Target, a peptidase from Xaviernesmea oryzae: MLSLSVPVTALASEREAVKTYAIAGRTGAELYASIGERGPMIGKGRRVIAHTGFRLTWKRDYQQDGKACRLASAEPTLTITYTLPKPAERLTGSLARSWTSFIDGVRRHELEHGRFIREMVAEISQASIGLSAPDDPGCRLVRQMLNTRLKEISGRNGQRHSAYDRAELTEGGNVHQLILALVNGP

Starting minibinder: MEKEKLTIKGPFPPLFEEKEVEAEKIDENTYLYVEPYEKKIYRIYILVDDEGNLLFLEYSEKEIEE

Folding the sequences together gives this model.
């Protein structure tokens, strides 16, 4: 019997968590209205059905060699948190089936945001490789070079999230269809 | 040099619990907070976007020589 081992350290740098918020309703329309009353708030007063957030921290080691500086290592720690609605009371019958279809679709949508975040972290990691400056006492220039790249990568990632949500929530989009099915169902 | 109170949390010893720190603005989008902890000095850089929202933390550690 052959066994494959995967290094555990890769799992220690990334965590996922799920949080829920309670909603109430005896119909799909009532459950959706409750989402509109209790859903997470983002930005300046926008209430959403679900949310994907993250916390990202980098352990970086800058190495000074004479006047030169280089980024010797950069280790990310990523926590992704998914916030999803959950009925406070058990649902039964056709409503339970309708809700299951809805929440499974919402979860899949949020997981795609999680994928974008992981891809952003990989892109930042790649952008960190080989950064150096030959006249950089205190490593100020290398840090500025890296931060400029990080702002660009983070900005592009933000647009990716926005474009995805726009596509999913407009007519014919997957989330739009999930909402219609819930509200028009039992 | 500007100083600002920021609330931060990280996955490393001086910040396992969220806390408010007084950080010095060292660049347009970067604050620095320095904390000695046990036998190490932690230099924690706080990167914010143009609106002041936290983007991420960066930290490094250096042993304190006896």

All structures and binding outcomes here are computed, not measured.

Round 1 tries asparagine in place of Gly10, which grazes target Thr57, and tyrosine in place of Phe56, which rests against target Leu56, Trp58 and Leu150. Is this variant worse at binding than the starting design?

Result: Yes, it is predicted to be worse, and no reliable pose emerges. The added hydroxyl may suit that greasy patch poorly, though either change could be responsible.

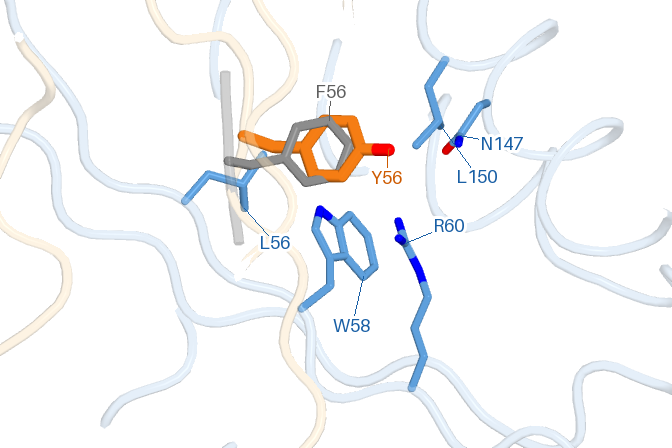
Tyrosine in place of Phe56 near target Leu56, Trp58 and Leu150, with the old side chain gray, the new orange and the target's residues blue. These views use one predicted model apiece and draw its polar contacts as dashes; the text follows the consensus of the predictions, so the two can differ.

Round 2 puts glutamine in place of Phe12, which touches target Thr57, and phenylalanine in place of Glu58, which forms salt bridges with target Arg60 and Arg143 and hydrogen-bonds to Tyr62. Keep, cut, or indifferent?

Result: Cut; predicted binding worsens. The placement is uncertain, perhaps because phenylalanine cannot replace any of glutamate's polar bonds.

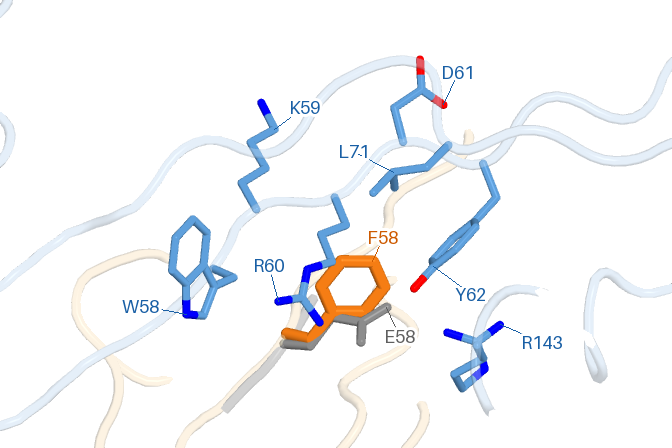
Phenylalanine in place of Glu58, overlaid on the earlier pose, near target Arg60, Tyr62 and Arg143.

Round 3 repeats phenylalanine in place of Glu58 and adds phenylalanine in place of Leu55, which brushes target Ser154. Does affinity stay intact?

Result: No, predicted affinity drops sharply, with no dependable pose. Lost polar bonds are again a plausible cause, possibly compounded by bulk at binder position 55.

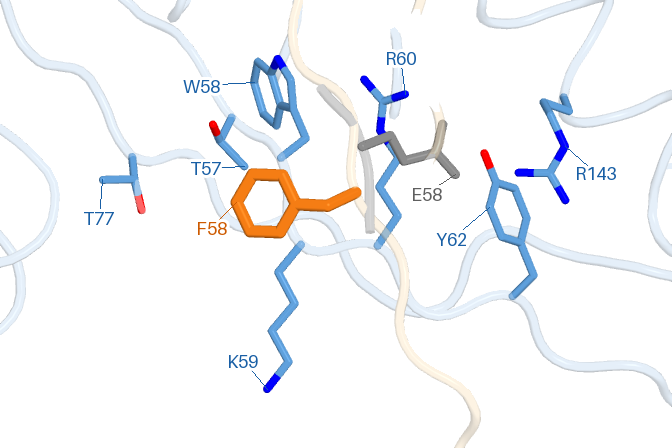
Phenylalanine in place of Glu58, overlaid on the earlier pose, beside target Trp58, Arg60 and Arg143.

Round 4 uses tryptophan in place of the salt-bridging Glu58 and histidine in place of Thr30, which skims target Asn147. Good or bad for binding?

Result: Bad, by prediction. The binder finds no convincing position, and tryptophan may be too large here.

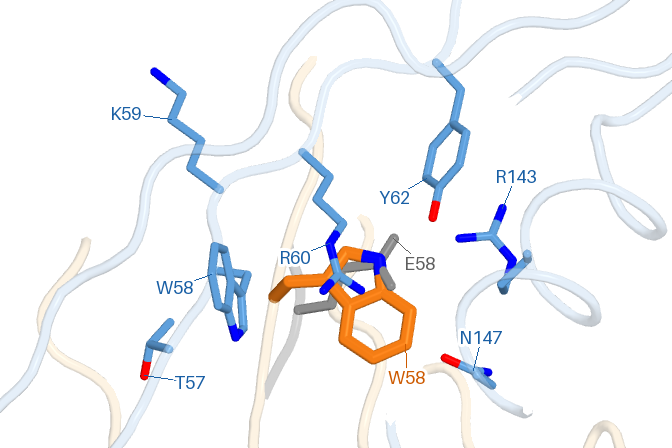
Tryptophan in place of Glu58, overlaid on the earlier pose, near target Arg60, Tyr62 and Arg143.

Round 5 brings lysine in place of Asn29, a loop residue hydrogen-bonded to target Lys151, and phenylalanine in place of Leu47, a strand residue just reaching target Asn147. Is this variant worse than the incumbent, still the starting design?

Result: No, it is predicted to bind better and becomes the incumbent. Phe47 lies against Asn147 and Leu150 on a target helix, while Lys29 makes no lasting contact, suggesting that the ring's longer reach helps. Target Arg143 also switches its hydrogen bond from binder Tyr45 to Ser60, and the binder's like-charged Arg43 comes close to it.

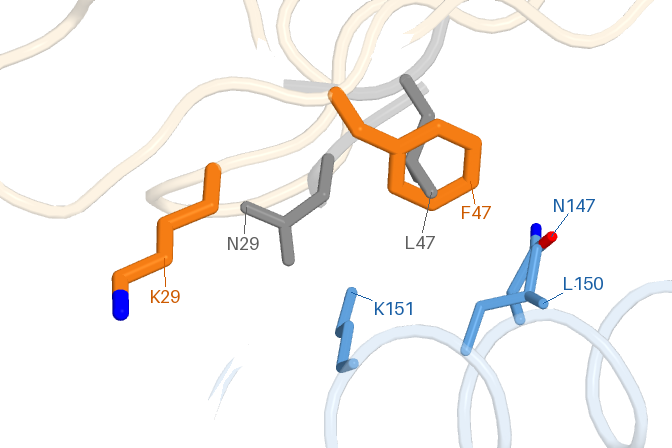
Phenylalanine in place of Leu47 and lysine in place of Asn29, with target Asn147, Leu150 and Lys151.

Round 6 has aspartate in place of Glu18, which grazes target Arg55; valine in place of Leu54, which lacks stable contact; and methionine in place of Glu61, which forms a salt bridge with target Lys59. Keep or cut?

Result: Cut; modelled binding worsens. Asp18 and Val54 behave like their predecessors, but Met61 hardly reaches target Lys59. The lost charge pair probably outweighs contacts gained elsewhere, including a hydrogen bond from binder Asp27 to target Asn147.

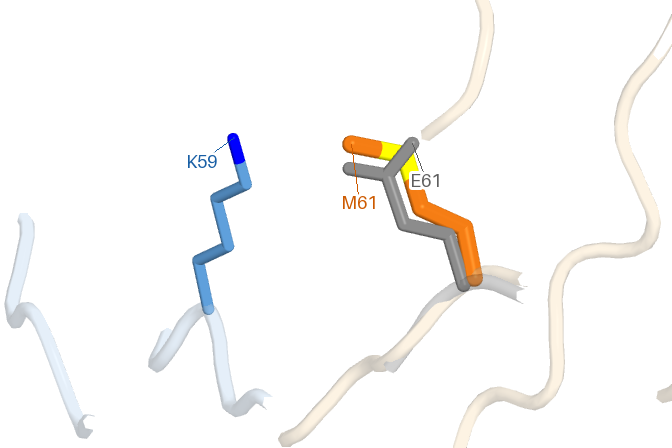
Methionine in place of Glu61, beside target Lys59.

Round 7 sets lysine in place of Pro11, which touches target Thr57 and Thr77, and asparagine in place of Leu57, which leans on target Thr57 and pairs its backbone with target Leu56 and Trp58. Is affinity preserved?

Result: No, computed affinity drops and the pose is unresolved. Asparagine favors strands less than leucine does and may loosen the backbone pairing.

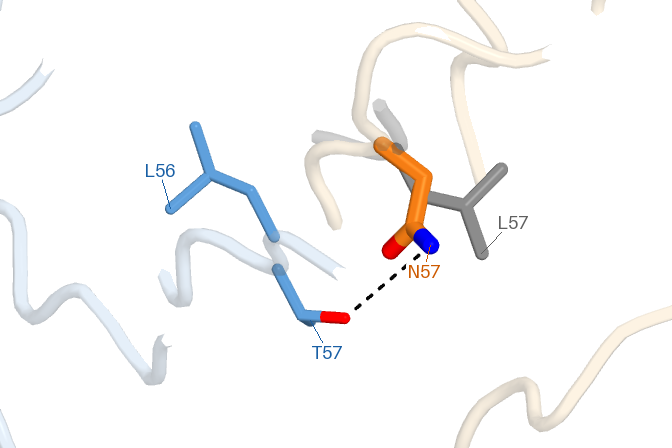
Asparagine in place of Leu57, beside target Leu56 and Thr57.

Round 8 combines isoleucine in place of Lys9, which brushes target Arg55, valine in place of the backbone-paired Leu57, and leucine in place of Glu61, the partner of target Lys59. Good or bad for binding?

Result: Very bad in the prediction, with no trustworthy pose. Valine suits strands, so its shorter, branched shape or the missing salt bridge is a likelier cause than strand preference.

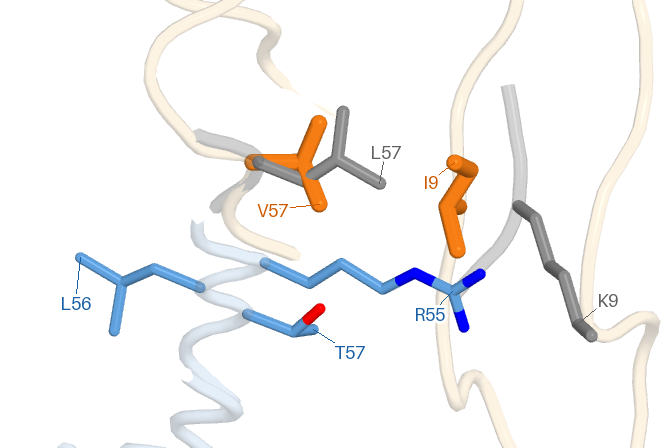
Valine in place of Leu57 and isoleucine in place of Lys9, with target Arg55, Leu56 and Thr57.

Round 9 tries tyrosine in place of Phe47, which contacts target Asn147 and Leu150, and phenylalanine in place of Leu57, which covers target Thr57. Does this bind worse than the incumbent?

Result: Yes, far worse by prediction, and no clear placement emerges. A buried hydroxyl or a crowded strand pairing could explain it.

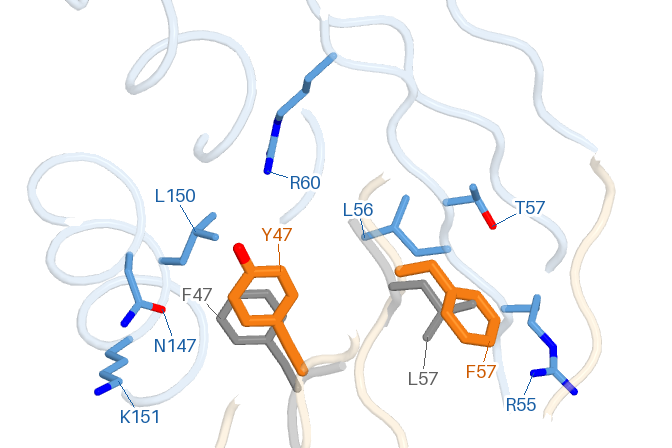
Phenylalanine in place of Leu57 and tyrosine in place of Phe47, near target Thr57, Asn147 and Leu150.

Round 10 puts methionine in place of the helix-facing Phe47 and glutamate in place of Tyr59, which lies along target Thr57, Trp58 and Lys59 and shares backbone hydrogen bonds with Trp58 and Arg60. What is the call?

Result: Cut; expected binding worsens greatly. The pose is unreliable, but trading both rings for flexible chains probably sacrifices broad contact surfaces.

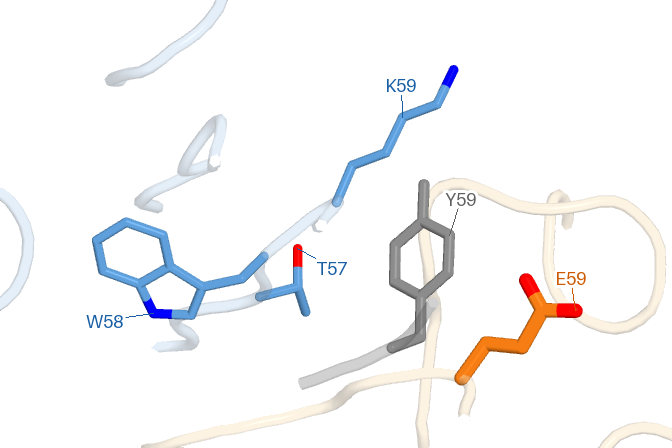
Glutamate in place of Tyr59, beside target Thr57, Trp58 and Lys59.

Round 11 has tyrosine in place of Phe12, which touches target Thr57; isoleucine in place of Phe56, which occupies the hydrophobic patch; and leucine in place of Glu61, which pairs with target Lys59. Does affinity hold?

Result: No, predicted affinity falls steeply, without a settled pose. Isoleucine may underfill the patch, and leucine cannot form the salt bridge.

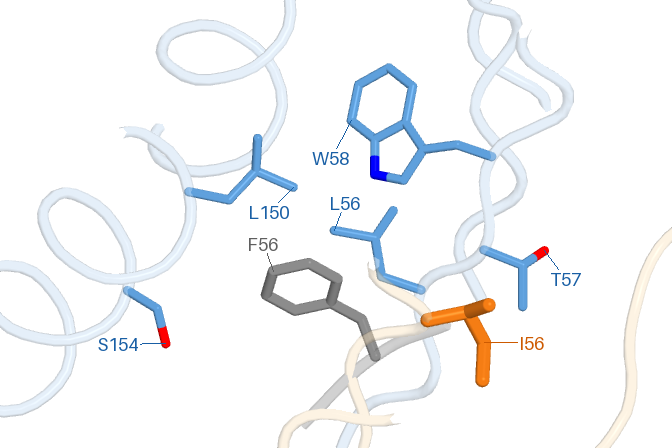
Isoleucine in place of Phe56, near target Leu56, Trp58 and Leu150.

Round 12 uses aspartate in place of Glu28, a loop residue without steady contact, and valine in place of Thr30, now grazing target Lys151. Good or bad for binding?

Result: Good, as modelled, and both changes carry forward. Target Lys151 gains a backbone hydrogen bond with binder Asp28 and contact with Val30 and Phe47, although binder Phe56 loses touch with target Trp58. Covering the lysine's hydrocarbon stem may be the benefit.

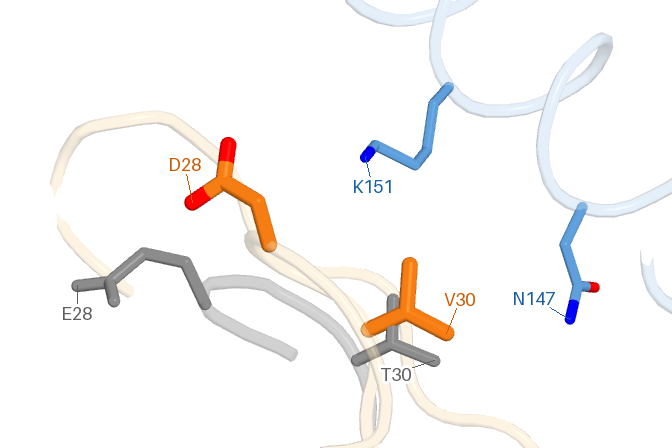
Valine in place of Thr30 and aspartate in place of Glu28, with target Asn147 and Lys151.

Round 13 brings tyrosine in place of Pro11, which touches target Thr57 and Thr77; histidine in place of Glu58, now against target Trp58 and bonded to Arg60 and Tyr62; and tyrosine in place of Ser60, which touches target Tyr62 and hydrogen-bonds to Arg143. Is this variant worse than the incumbent?

Result: No, it is predicted to be far better and takes over. His58 nestles among target Trp58, Arg60, Leu146 and Leu150, hydrogen-bonding to Arg60 and Asn147. Binder Tyr60 covers target Arg60, Tyr62 and Arg143, and binder Tyr11 meets target Arg55. Binder Phe12 loses its contact and Asp28 its hydrogen bond, while Arg43 no longer sits near target Arg143. Histidine may succeed where larger rings did not because it is compact and polar, but the credit cannot be separated among these changes.

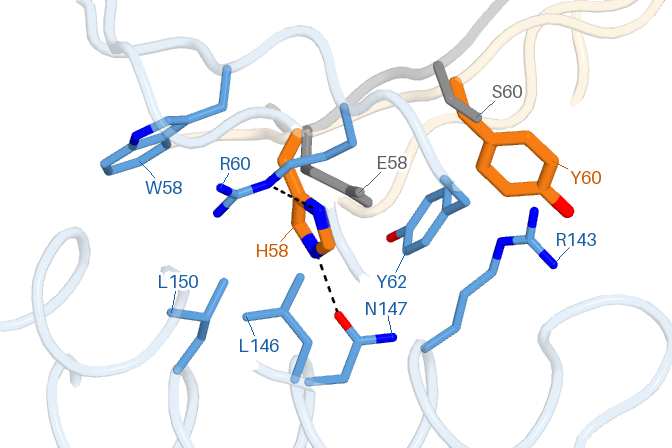
Histidine in place of Glu58 and tyrosine in place of Ser60, among target Trp58, Arg60, Tyr62, Arg143 and Asn147.

Round 14 sets tyrosine in place of Phe47, which contacts target Asn147, Leu150 and Lys151, and methionine in place of Phe56, now surrounded by target Leu56, Trp58, Met120, Leu150 and Ser154. Keep, cut, or indifferent?

Result: Cut; predicted binding is much weaker. The binder shifts, neither new residue holds a contact, and its Asp27, Val30 and Tyr45 no longer rest on the target helix. One or both phenylalanines probably anchor the pose.

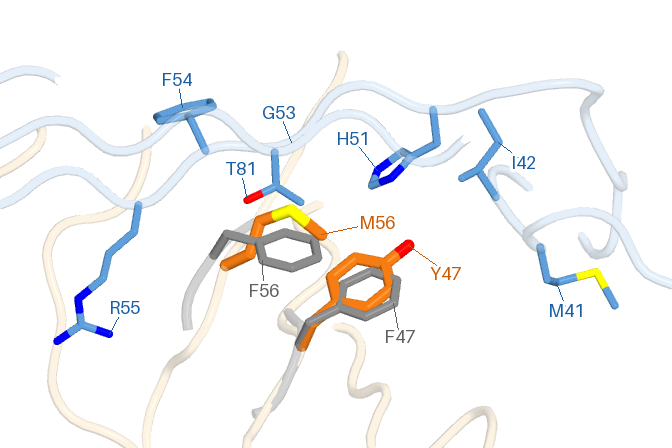
Methionine in place of Phe56 and tyrosine in place of Phe47, with the old binder overlaid on the new pose and target Met41, Ile42, Phe54 and Arg55 shown.

Round 15 tries glutamate in place of Asp27, which forms a salt bridge with target Lys151, and histidine in place of Asn53, a loop residue with no regular target partner. Does affinity stay intact?

Result: No, computed affinity drops sharply. Glu27 only skims target Asn147, Thr148 and Lys151, while binder His53 remains unengaged and Val30, His58 and Glu61 lose contacts. The longer acid may fit poorly, though that does not readily explain the more distant losses.

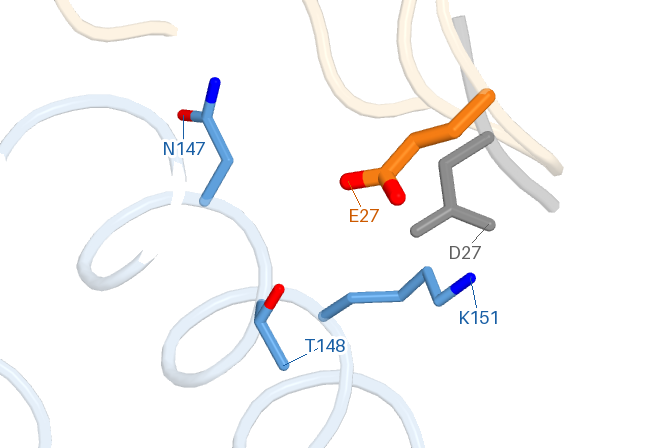
Glutamate in place of Asp27, near target Asn147, Thr148 and Lys151.

Round 16 puts tryptophan in place of Phe56, in the hydrophobic patch, and aspartate in place of Glu61, opposite target Lys59. Good or bad for binding?

Result: Very bad, by prediction, with no credible pose. Tryptophan may overfill the patch, and aspartate may fall short of the lysine.

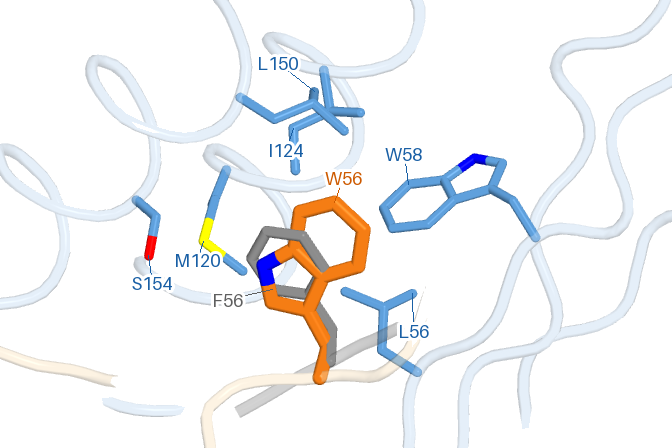
Tryptophan in place of Phe56, overlaid on the earlier pose, among target Leu56, Trp58, Met120 and Leu150.

The best design carries the changes from rounds 5, 12 and 13 and is predicted to bind far better than the start, with a confidently modelled interface: MEKEKLTIKGYFPPLFEEKEVEAEKIDDKVYLYVEPYEKKIYRIYIFVDDEGNLLFLHYYEKEIEE

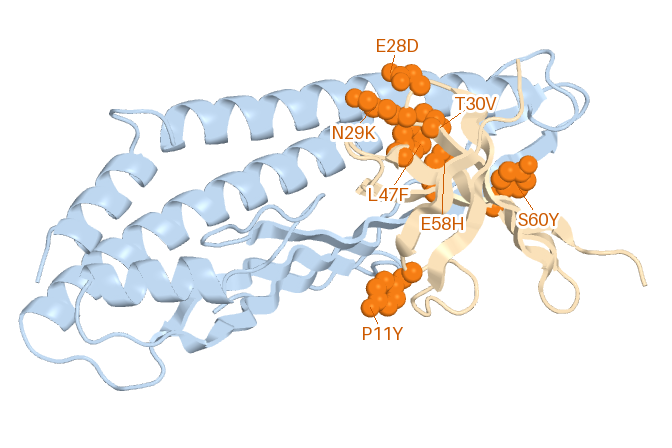
The final complex, with the target pale blue, the binder pale orange and side chains that differ from the start as orange spheres.

What does this target want from a binder? The predictions favor a strand whose Leu57 and Tyr59 pair with the backbone of target Leu56, Trp58 and Arg60. Along that binder strand, they favor phenylalanine at 56 for the hydrophobic patch, a compact hydrogen-bonding ring at 58, tyrosine at 60 over the target's arginines, and glutamate at 61 for target Lys59. Against the target helix bearing Asn147, Leu150 and Lys151, they favor binder Phe47, a small hydrophobic residue at 30 and the short acid Asp27.

They disfavor replacing binder Phe47, Phe56, Leu57 or Tyr59, putting phenylalanine or tryptophan at 58, neutralizing 61, or altering the length of the acids at 27 and 61. Because every change came with others, these preferences remain inferences from combinations.